# Mutating a minibinder against fungal LSm8

The target was fungal LSm8, an Sm-like protein that forms part of the ring associated with U6 snRNA. The binding site centred on its beta strands and took in neighbouring loops and both ends of the chain.

Target sequence: MSSLQGYIDKRVLVITADGRTILGDLKGFDQTTNVILSDSIERVYSLEEPVEEVPLGLFVVRGDNVTLVGELDGEREREMDLSTIRAEPISELKI

Starting binder, 89 residues: SIEERDEKIFPMKSPKGFFVFIVREKKSKTARKIVKLAKEYLKTKDKKIRKKIEKLAKKMIKRFAPLLAGLGAPEYEVDFEALEKFYNQ

Predicted structure:
């Protein structure tokens, strides 16, 4: 799919329909937007605890679950202090 | 064509880059509205429909605003040239 081709080999953020936030290097995709991520992590947000990063390694996000894909900003990522972030988890998306 | 798939991809652009927003009609009434408008836009190229699509897309995406800022894309719009290229084959 040409719309995702520009993201190949880039570190991307993927938001899923069930509200998960997954970061990884985009290694592949197909026409139904199944995506393959390497060196992937999930960021788990909460109001009461620091952001948890859960390593997933090589991970496939099902195409019917992929909702948003965008390239991470490396400068902003290097400046973030995850230990100080508190945020409400993204609820299940109705779109 | 846009009618052949359940997943409707809306390419978005900002000054620093782009992202894609993926819409599935069966998920909500708002999703059905934006897809209907996109189909009408692709047939007619009526620029008034662009404004309607933009309004709905921003409404549907604004809940992700903190994450969009992290992508370097706090300001964004629908990339209608990419939308046409993708679906008008």
């Amino acid at each position: 799919m040409s719309s995702l081709q520009g993201y190949i080999d880039k570190r991307v953020l993927v938001i899923t329909a069930d509200g998960r936030t997954i970061l990884g290097d985009l290694k592949g995709f197909d026409q139904t937007t199944n995506v393959i991520l390497s060196d992937s992590i999930e960021r788990v947000y909460s109001l009461e605890e620091p952001v948890e990063e859960v390593p997933l390694g090589l991970f496939v996000v099902r195409g019917d679950n992929v909702t948003l894909v965008g390239e991470l900003d490396g400068e902003r990522e290097r400046e973030m202090d995850l230990s100080t972030i508190r945020a409400e988890p993204i609820s299940e998306l109705k779109i | 064509s846009i009618e052949e798939r359940d997943e409707k991809i809306f390419p978005m652009k900002s000054p620093k880059g782009f992202f894609v927003f993926i819409v599935r009609e069966k998920k909500s009434k708002t999703a059905r509205k934006i897809v209907k408008l996109a189909k009408e836009y692709l047939k007619t190229k009526d620029k008034k429909i662009r404004k309607k699509i933009e309004k709905l897309a921003k409404k549907m995406i604004k809940r992700f605003a903190p994450l969009l800022a992290g992508l370097g894309a706090p300001e964004y719009e629908v990339d209608f040239e990419a939308l046409e290229k993708f679906y008008n084959q």

At the start, the binder's second strand paired with the target, Val20 and Ile22 making backbone hydrogen bonds to target Val69 and Thr67. Its third helix lay against target Ile15, Tyr45 and the stretch from Leu68 to Leu72.

Each design was made from, and compared with, the best one so far, called the working design. All structures and binding effects here came from computation, not from measurement.

## Arg24Pro

With Arg24Pro in place, the binder was predicted to bind worse. On the second strand, Arg24 had hydrogen-bonded to the backbone of target Gly63 and Val66 and rested against Asp64. The mutant could not be placed reliably. Proline cannot donate those bonds and fits strands poorly, and either may have mattered.

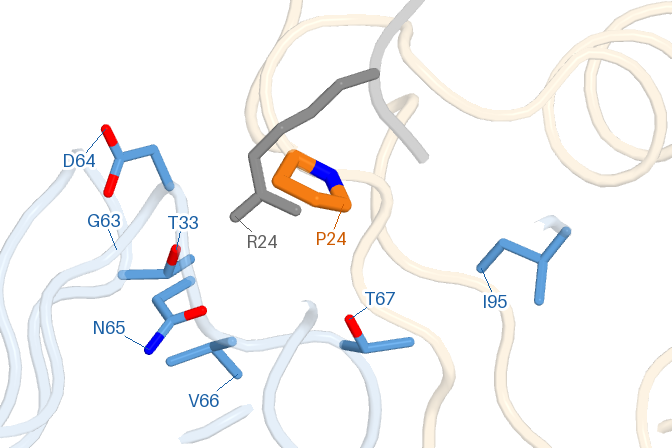
Arg24Pro, with the old side chain in gray, the new in orange, and target residues including Gly63, Asp64 and Val66 in blue. In every panel, a dashed line is a polar contact in that particular model; the text follows the consensus of the predictions, so the two can differ.

## Ser28Tyr/Leu67Phe/Gly70Glu

The predicted consequence of Ser28Tyr/Leu67Phe/Gly70Glu was preserved binding. In a binder loop, Tyr28 gained a hydrogen bond to the backbone of target Leu93. On the third helix, Phe67 added target Ile90 to leucine's contacts. Glu70 formed a salt bridge with target Arg43 and a hydrogen bond with Tyr45, but sat near the like-charged Glu77. Binder Val20 also lost its packing against target Val69, so gains and costs may have cancelled.

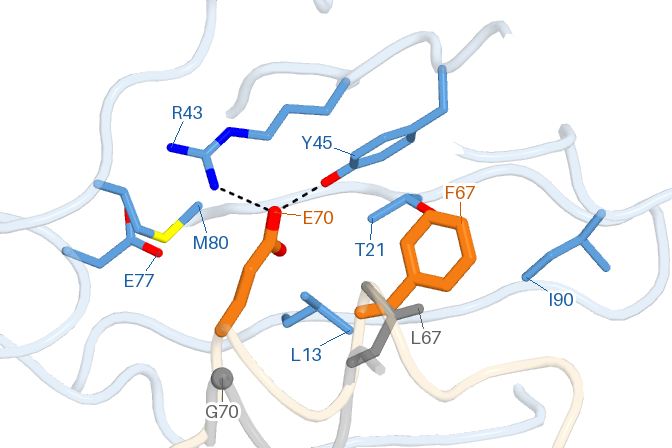
Leu67Phe and Gly70Glu with target Arg43, Tyr45, Glu77 and Ile90.

## Phe19Tyr/Val20Leu/Lys27Ala

I'd call Phe19Tyr/Val20Leu/Lys27Ala neutral for predicted binding. Tyr19 stayed against target Leu68 but lost a backbone hydrogen bond to Tyr7. Leu20 shifted its packing from target Val69 to Leu4, and loop residue Ala27 still met target Ile95. The backbone pairing with target Val69 survived, which may explain the tolerance.

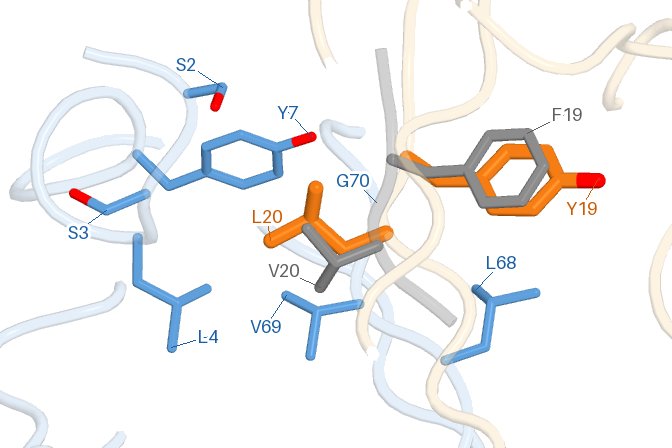
Val20Leu and Phe19Tyr with target Leu4, Tyr7, Leu68 and Val69.

## Leu68Ala

Leu68Ala in the binder left modelled binding about as it was. This third-helix leucine had rested on the target's own Leu68, whereas alanine only grazed target Leu13. The helix also lost packing against target Ile15 and Leu72, while the backbone of binder Ala69 gained a hydrogen bond to target Arg76. A large side chain here seemed dispensable.

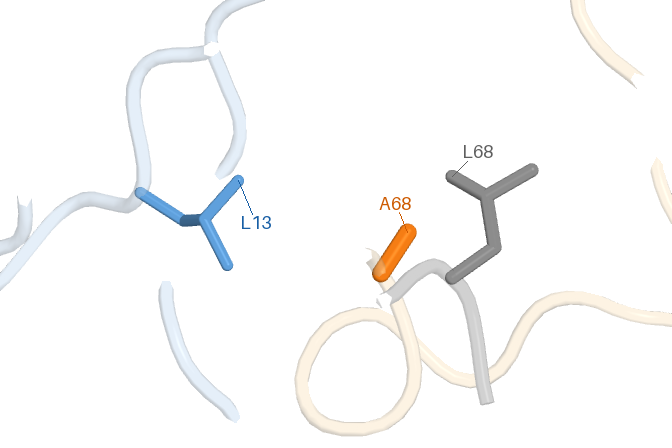
Leu68Ala beside target Leu13, with the old binder laid onto the new pose.

## Ala69Ile

With Ala69Ile, the binder was expected to bind about the same. Alanine on the third helix had only brushed target Arg76. Isoleucine reached target Met80, and binder Pro66 met target Ala87, but these nonpolar contacts brought no clear advantage.

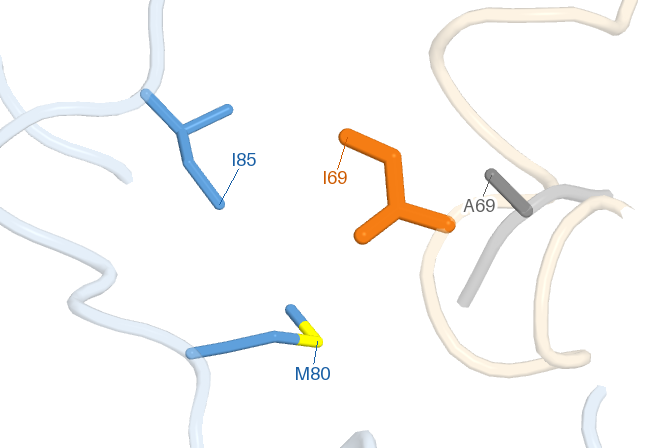
Ala69Ile with target Met80 and Ile85, the old binder overlaid on the new pose.

## Phe18Leu/Lys27Arg/Ala69Thr

The computed result of Phe18Leu/Lys27Arg/Ala69Thr was little change in binding. On the second strand, Leu18 lost phenylalanine's packing and backbone hydrogen bond with target Tyr7. Arg27 added hydrogen bonds to the backbone of target Asp64 and Ile95, and Thr69's backbone bonded to target Arg76, perhaps compensating.

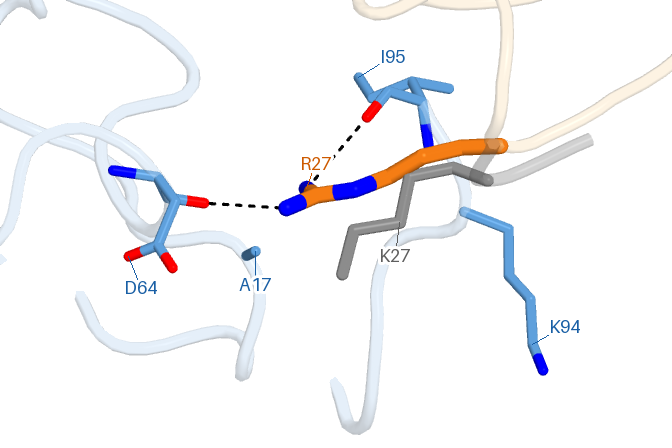
Lys27Arg with target Asp64, Lys94 and Ile95.

## Leu71Lys

On the prediction, I'd call Leu71Lys a loser for binding. From the third helix, Leu71 had nestled against target Gly70, Glu71 and Leu72. The lysine variant had no dependable bound arrangement. A likely reason is the cost of taking a charged group out of water and into a place suited to leucine.

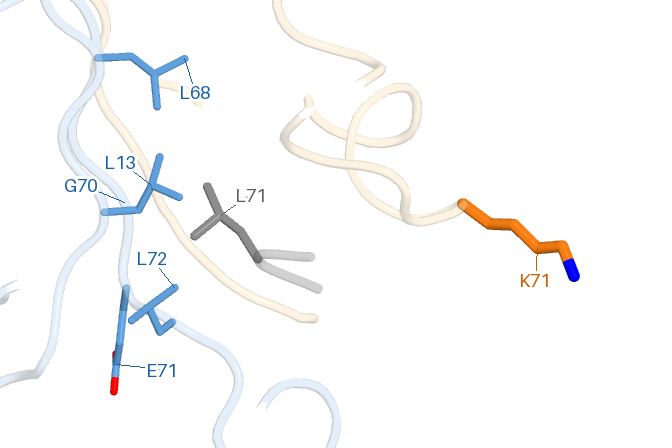
Leu71Lys laid onto the earlier pose, with target Gly70, Glu71 and Leu72.

## Glu7Ser

Glu7Ser in the binder left predicted binding essentially unchanged. This first-strand glutamate had only skimmed target Thr32 and Thr33, and serine made no lasting contact, so there was apparently little to lose.

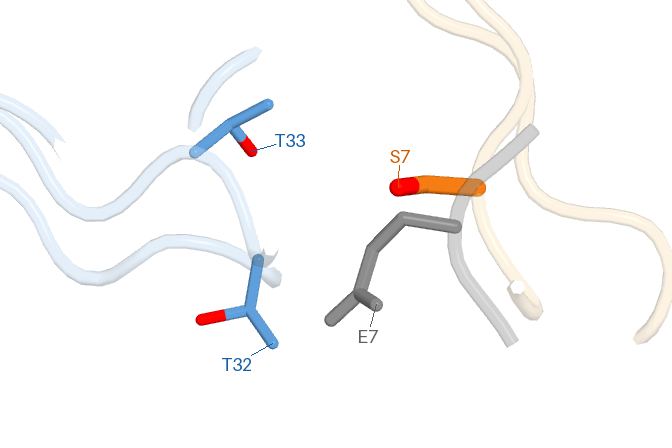
Glu7Ser with target Thr32 and Thr33.

## Arg5Tyr/Phe21His/Leu71Arg

Carrying Arg5Tyr/Phe21His/Leu71Arg, the binder was predicted to bind far worse. Loop residue Arg5 had hydrogen-bonded to target Gln31, and strand residue Phe21 had leaned on target Ile95. The mutant's placement was too uncertain to read new contacts. Replacing Leu71 with a charged residue echoed Leu71Lys, though any of the three mutations could have contributed.

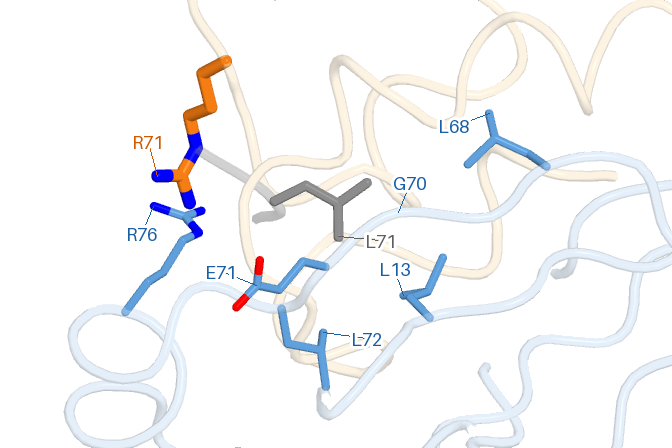
Leu71Arg laid onto the earlier pose, with target Gly70, Leu72 and Arg76.

## Arg24Glu

The modelled consequence of Arg24Glu was weakened binding. No trustworthy complex emerged. Glutamate cannot replace arginine as a hydrogen-bond donor to the backbone of target Gly63 and Val66, and it would put negative charge near target Asp64. As with proline, the missing donor was a plausible cause.

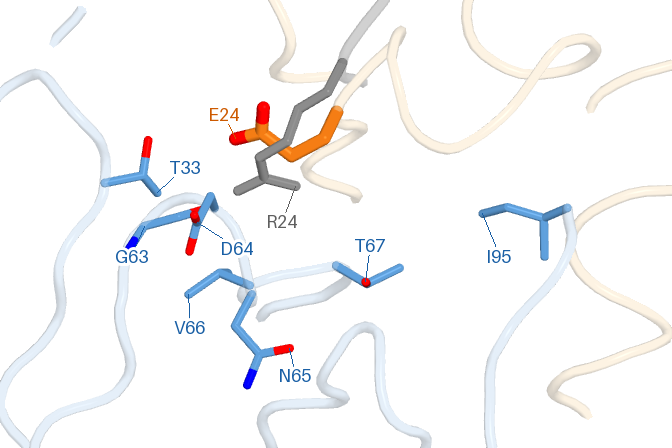
Arg24Glu with target Gly63, Asp64 and Val66.

## Phe18Lys

I'd call Phe18Lys a winner for predicted binding, and it replaced the starting binder as the working design. Lysine still lay against target Tyr7, as its long hydrocarbon stem allows. The position's backbone hydrogen bond switched from target Tyr7 to the backbone of Glu71, which may have extended the strand pairing.

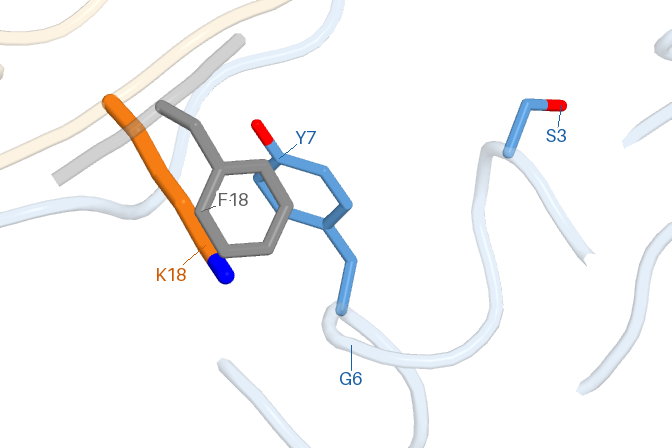
Phe18Lys with target Ser3, Gly6 and Tyr7.

## Lys18Leu/Leu71Ala/Lys85Glu

Lys18Leu/Leu71Ala/Lys85Glu in the binder greatly weakened computed binding. Lys18 had engaged target Tyr7 and Glu71, Leu71 had covered target Gly70 and Leu72, and Lys85 on the fourth helix had scarcely reached target Met1. The mutant could not be positioned with confidence. Because Leu18 had been tolerated in another combination, lost bulk at position 71 was a reasonable suspect, though it was not isolated.

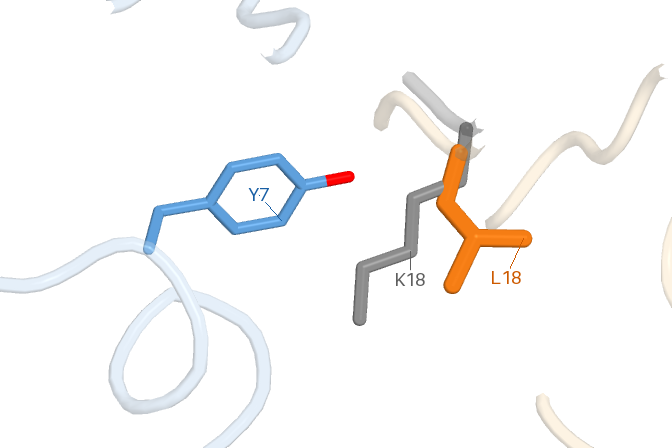
Lys18Leu with target Tyr7.

## Arg5Lys

With Arg5Lys in place, the binder was expected to bind much as before. In the working design, Arg5 by now only grazed target Gln31, and lysine did likewise while keeping the charge. A new hydrogen bond from binder Ser28 to the backbone of target Lys94 made no evident difference.

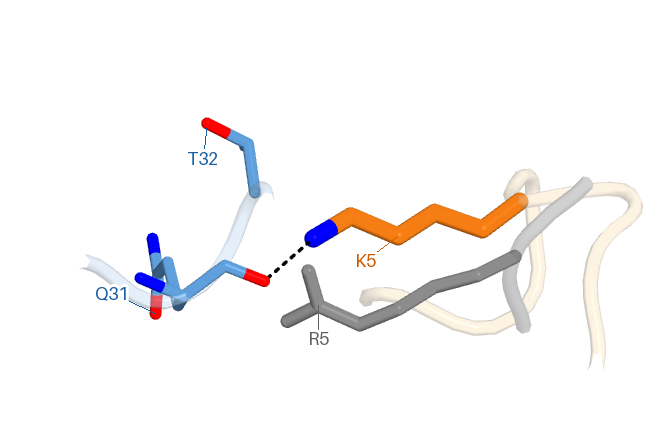
Arg5Lys with target Gln31 and Thr32.

## Phe86Glu

The predicted consequence of Phe86Glu was strengthened binding, and the mutation was carried forward. On the fourth helix, phenylalanine had rested against target Ser3. Glutamate hydrogen-bonded to both that serine's side chain and its backbone. An acceptor probably suited this polar spot better than a ring, even though binder Ile9 lost contact with the serine and binder Lys16 came near the like-charged target Arg76.

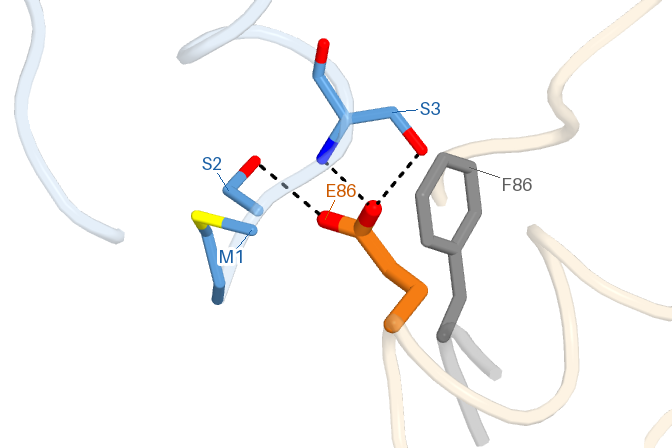
Phe86Glu with target Met1, Ser2 and Ser3.

## Ala31Val

I'd call Ala31Val a heavy loser for modelled binding. Both side chains, on the first helix, made only glancing contact with target Ile95. Elsewhere, binder Lys18 and Val20 lost their packing against target Tyr7, while Phe21 and Ile22 gained contacts with target Leu68 and Thr33. Branched valine may have disturbed the binder's fold, but the local contacts did not explain so large a drop.

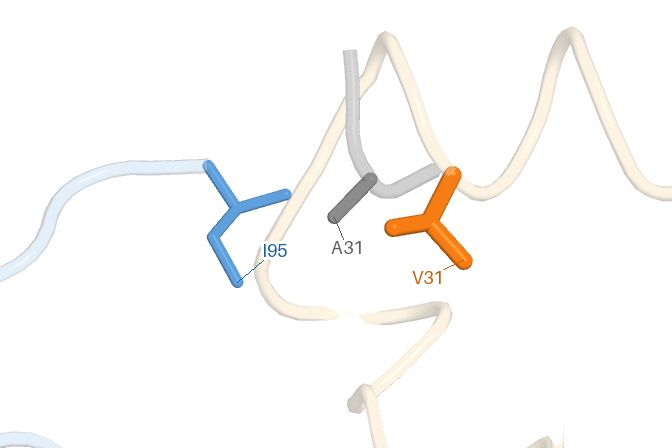
Ala31Val with target Ile95.

## Pro66Phe

Pro66Phe in the binder strengthened predicted binding and joined the working design. Proline on the third helix had made no consistent target contact, whereas phenylalanine settled against target Tyr45 and Ala87. Covering that largely nonpolar surface plausibly outweighed the packing lost by binder Phe64 on target Thr67 and by binder Leu68 on target Leu68.

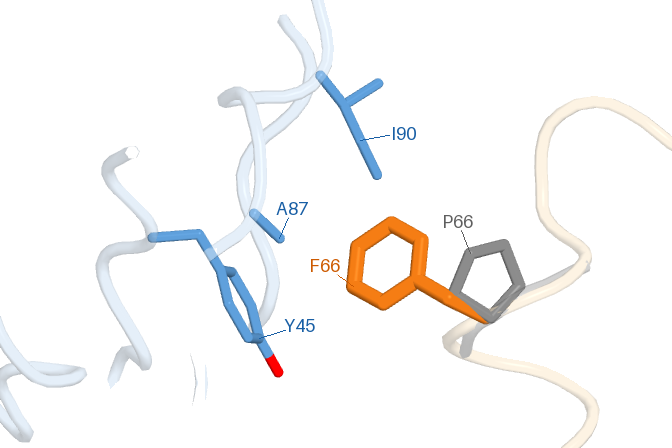
Pro66Phe with target Tyr45, Ala87 and Ile90.

## Lys8Phe/Phe64Tyr/Gly70Gln

With Lys8Phe/Phe64Tyr/Gly70Gln, the binder was predicted to bind better, and all three mutations were kept. First-strand position 8 had no stable target contact before or after. In the loop, Tyr64 retained target Ile15 but traded Leu68, Leu93 and Ile95 for Thr67 and Ile90. Gln70 reached target Met80, where glycine had only brushed Arg76. Unlike the earlier glutamate, it carried no charge to repel target Glu77, but no single mutation could be credited.

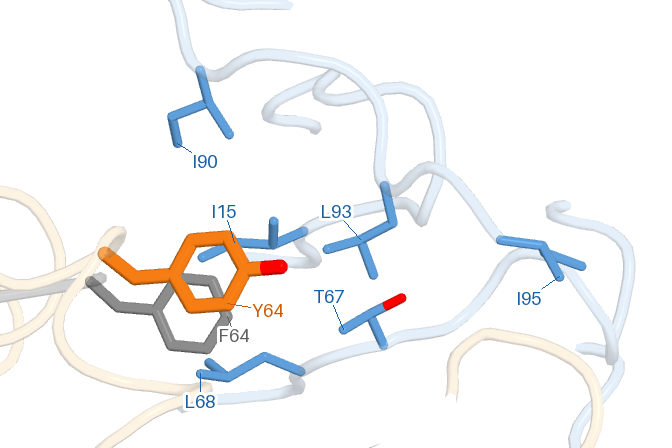
Phe64Tyr with target Ile15, Thr67, Leu68, Ile90, Leu93 and Ile95.

## Arg24Lys

The computed consequence of Arg24Lys was preserved binding, so the working design kept arginine. Lysine maintained the hydrogen bonds to target Thr33 and the Gly63 backbone, along with the packing against Asp64, but lost the bond to Val66. Set beside proline and glutamate, this suggested a preference for a positively charged donor.

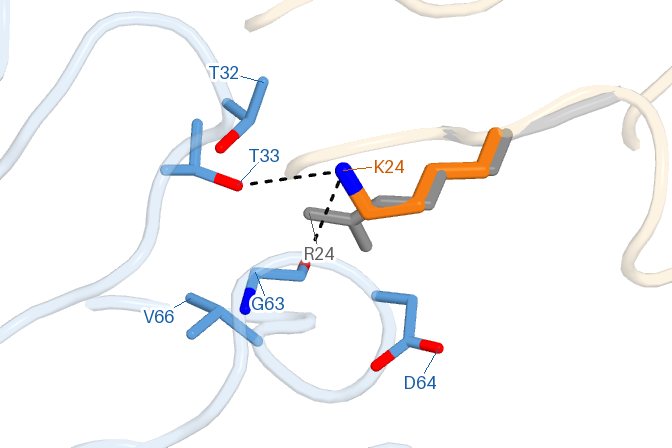
Arg24Lys with target Thr33, Gly63, Asp64 and Val66.

## The final design and what LSm8 asks of a binder

The best design carried Lys8Phe/Phe18Lys/Phe64Tyr/Pro66Phe/Gly70Gln/Phe86Glu. It was predicted to bind far better than the start, with a confidently modelled interface.

Final sequence: SIEERDEFIFPMKSPKGKFVFIVREKKSKTARKIVKLAKEYLKTKDKKIRKKIEKLAKKMIKRYAFLLAQLGAPEYEVDFEALEKEYNQ

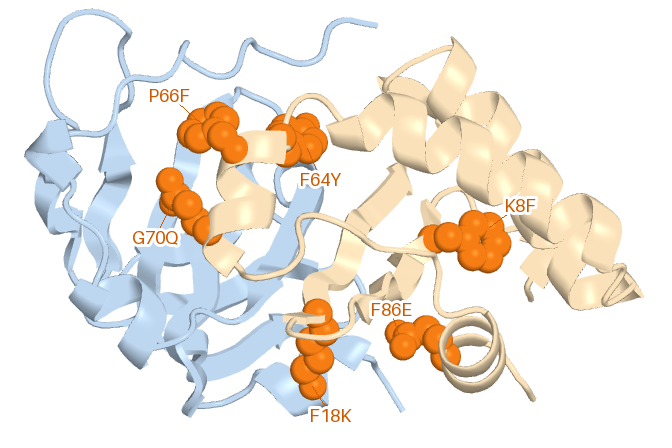
The whole final complex, with the target in pale blue, the binder in pale orange, and side chains that differ from the start as orange spheres.

The predictions favored a binder strand paired through positions 20 and 22 with target Val69 and Thr67. It was best flanked by lysine at 18, against target Tyr7, and arginine or lysine at 24, donating hydrogen bonds near target Gly63.

Around the binder's third helix, they favored nonpolar coverage: phenylalanine at 66 and a hydrophobic residue at 67 over target Tyr45 and Ile90, and leucine at 71 against target Gly70 and Leu72. Binder Phe8, Tyr64 and Gln70 were supported only as a group. At position 86, facing target Ser2 and Ser3, hydrogen-bonding glutamate was preferred to phenylalanine.

The predictions argued against proline or glutamate at binder position 24, valine at 31, and lysine at 71, with arginine and alanine there also suspect. Extra contacts alone did not reliably improve predicted binding.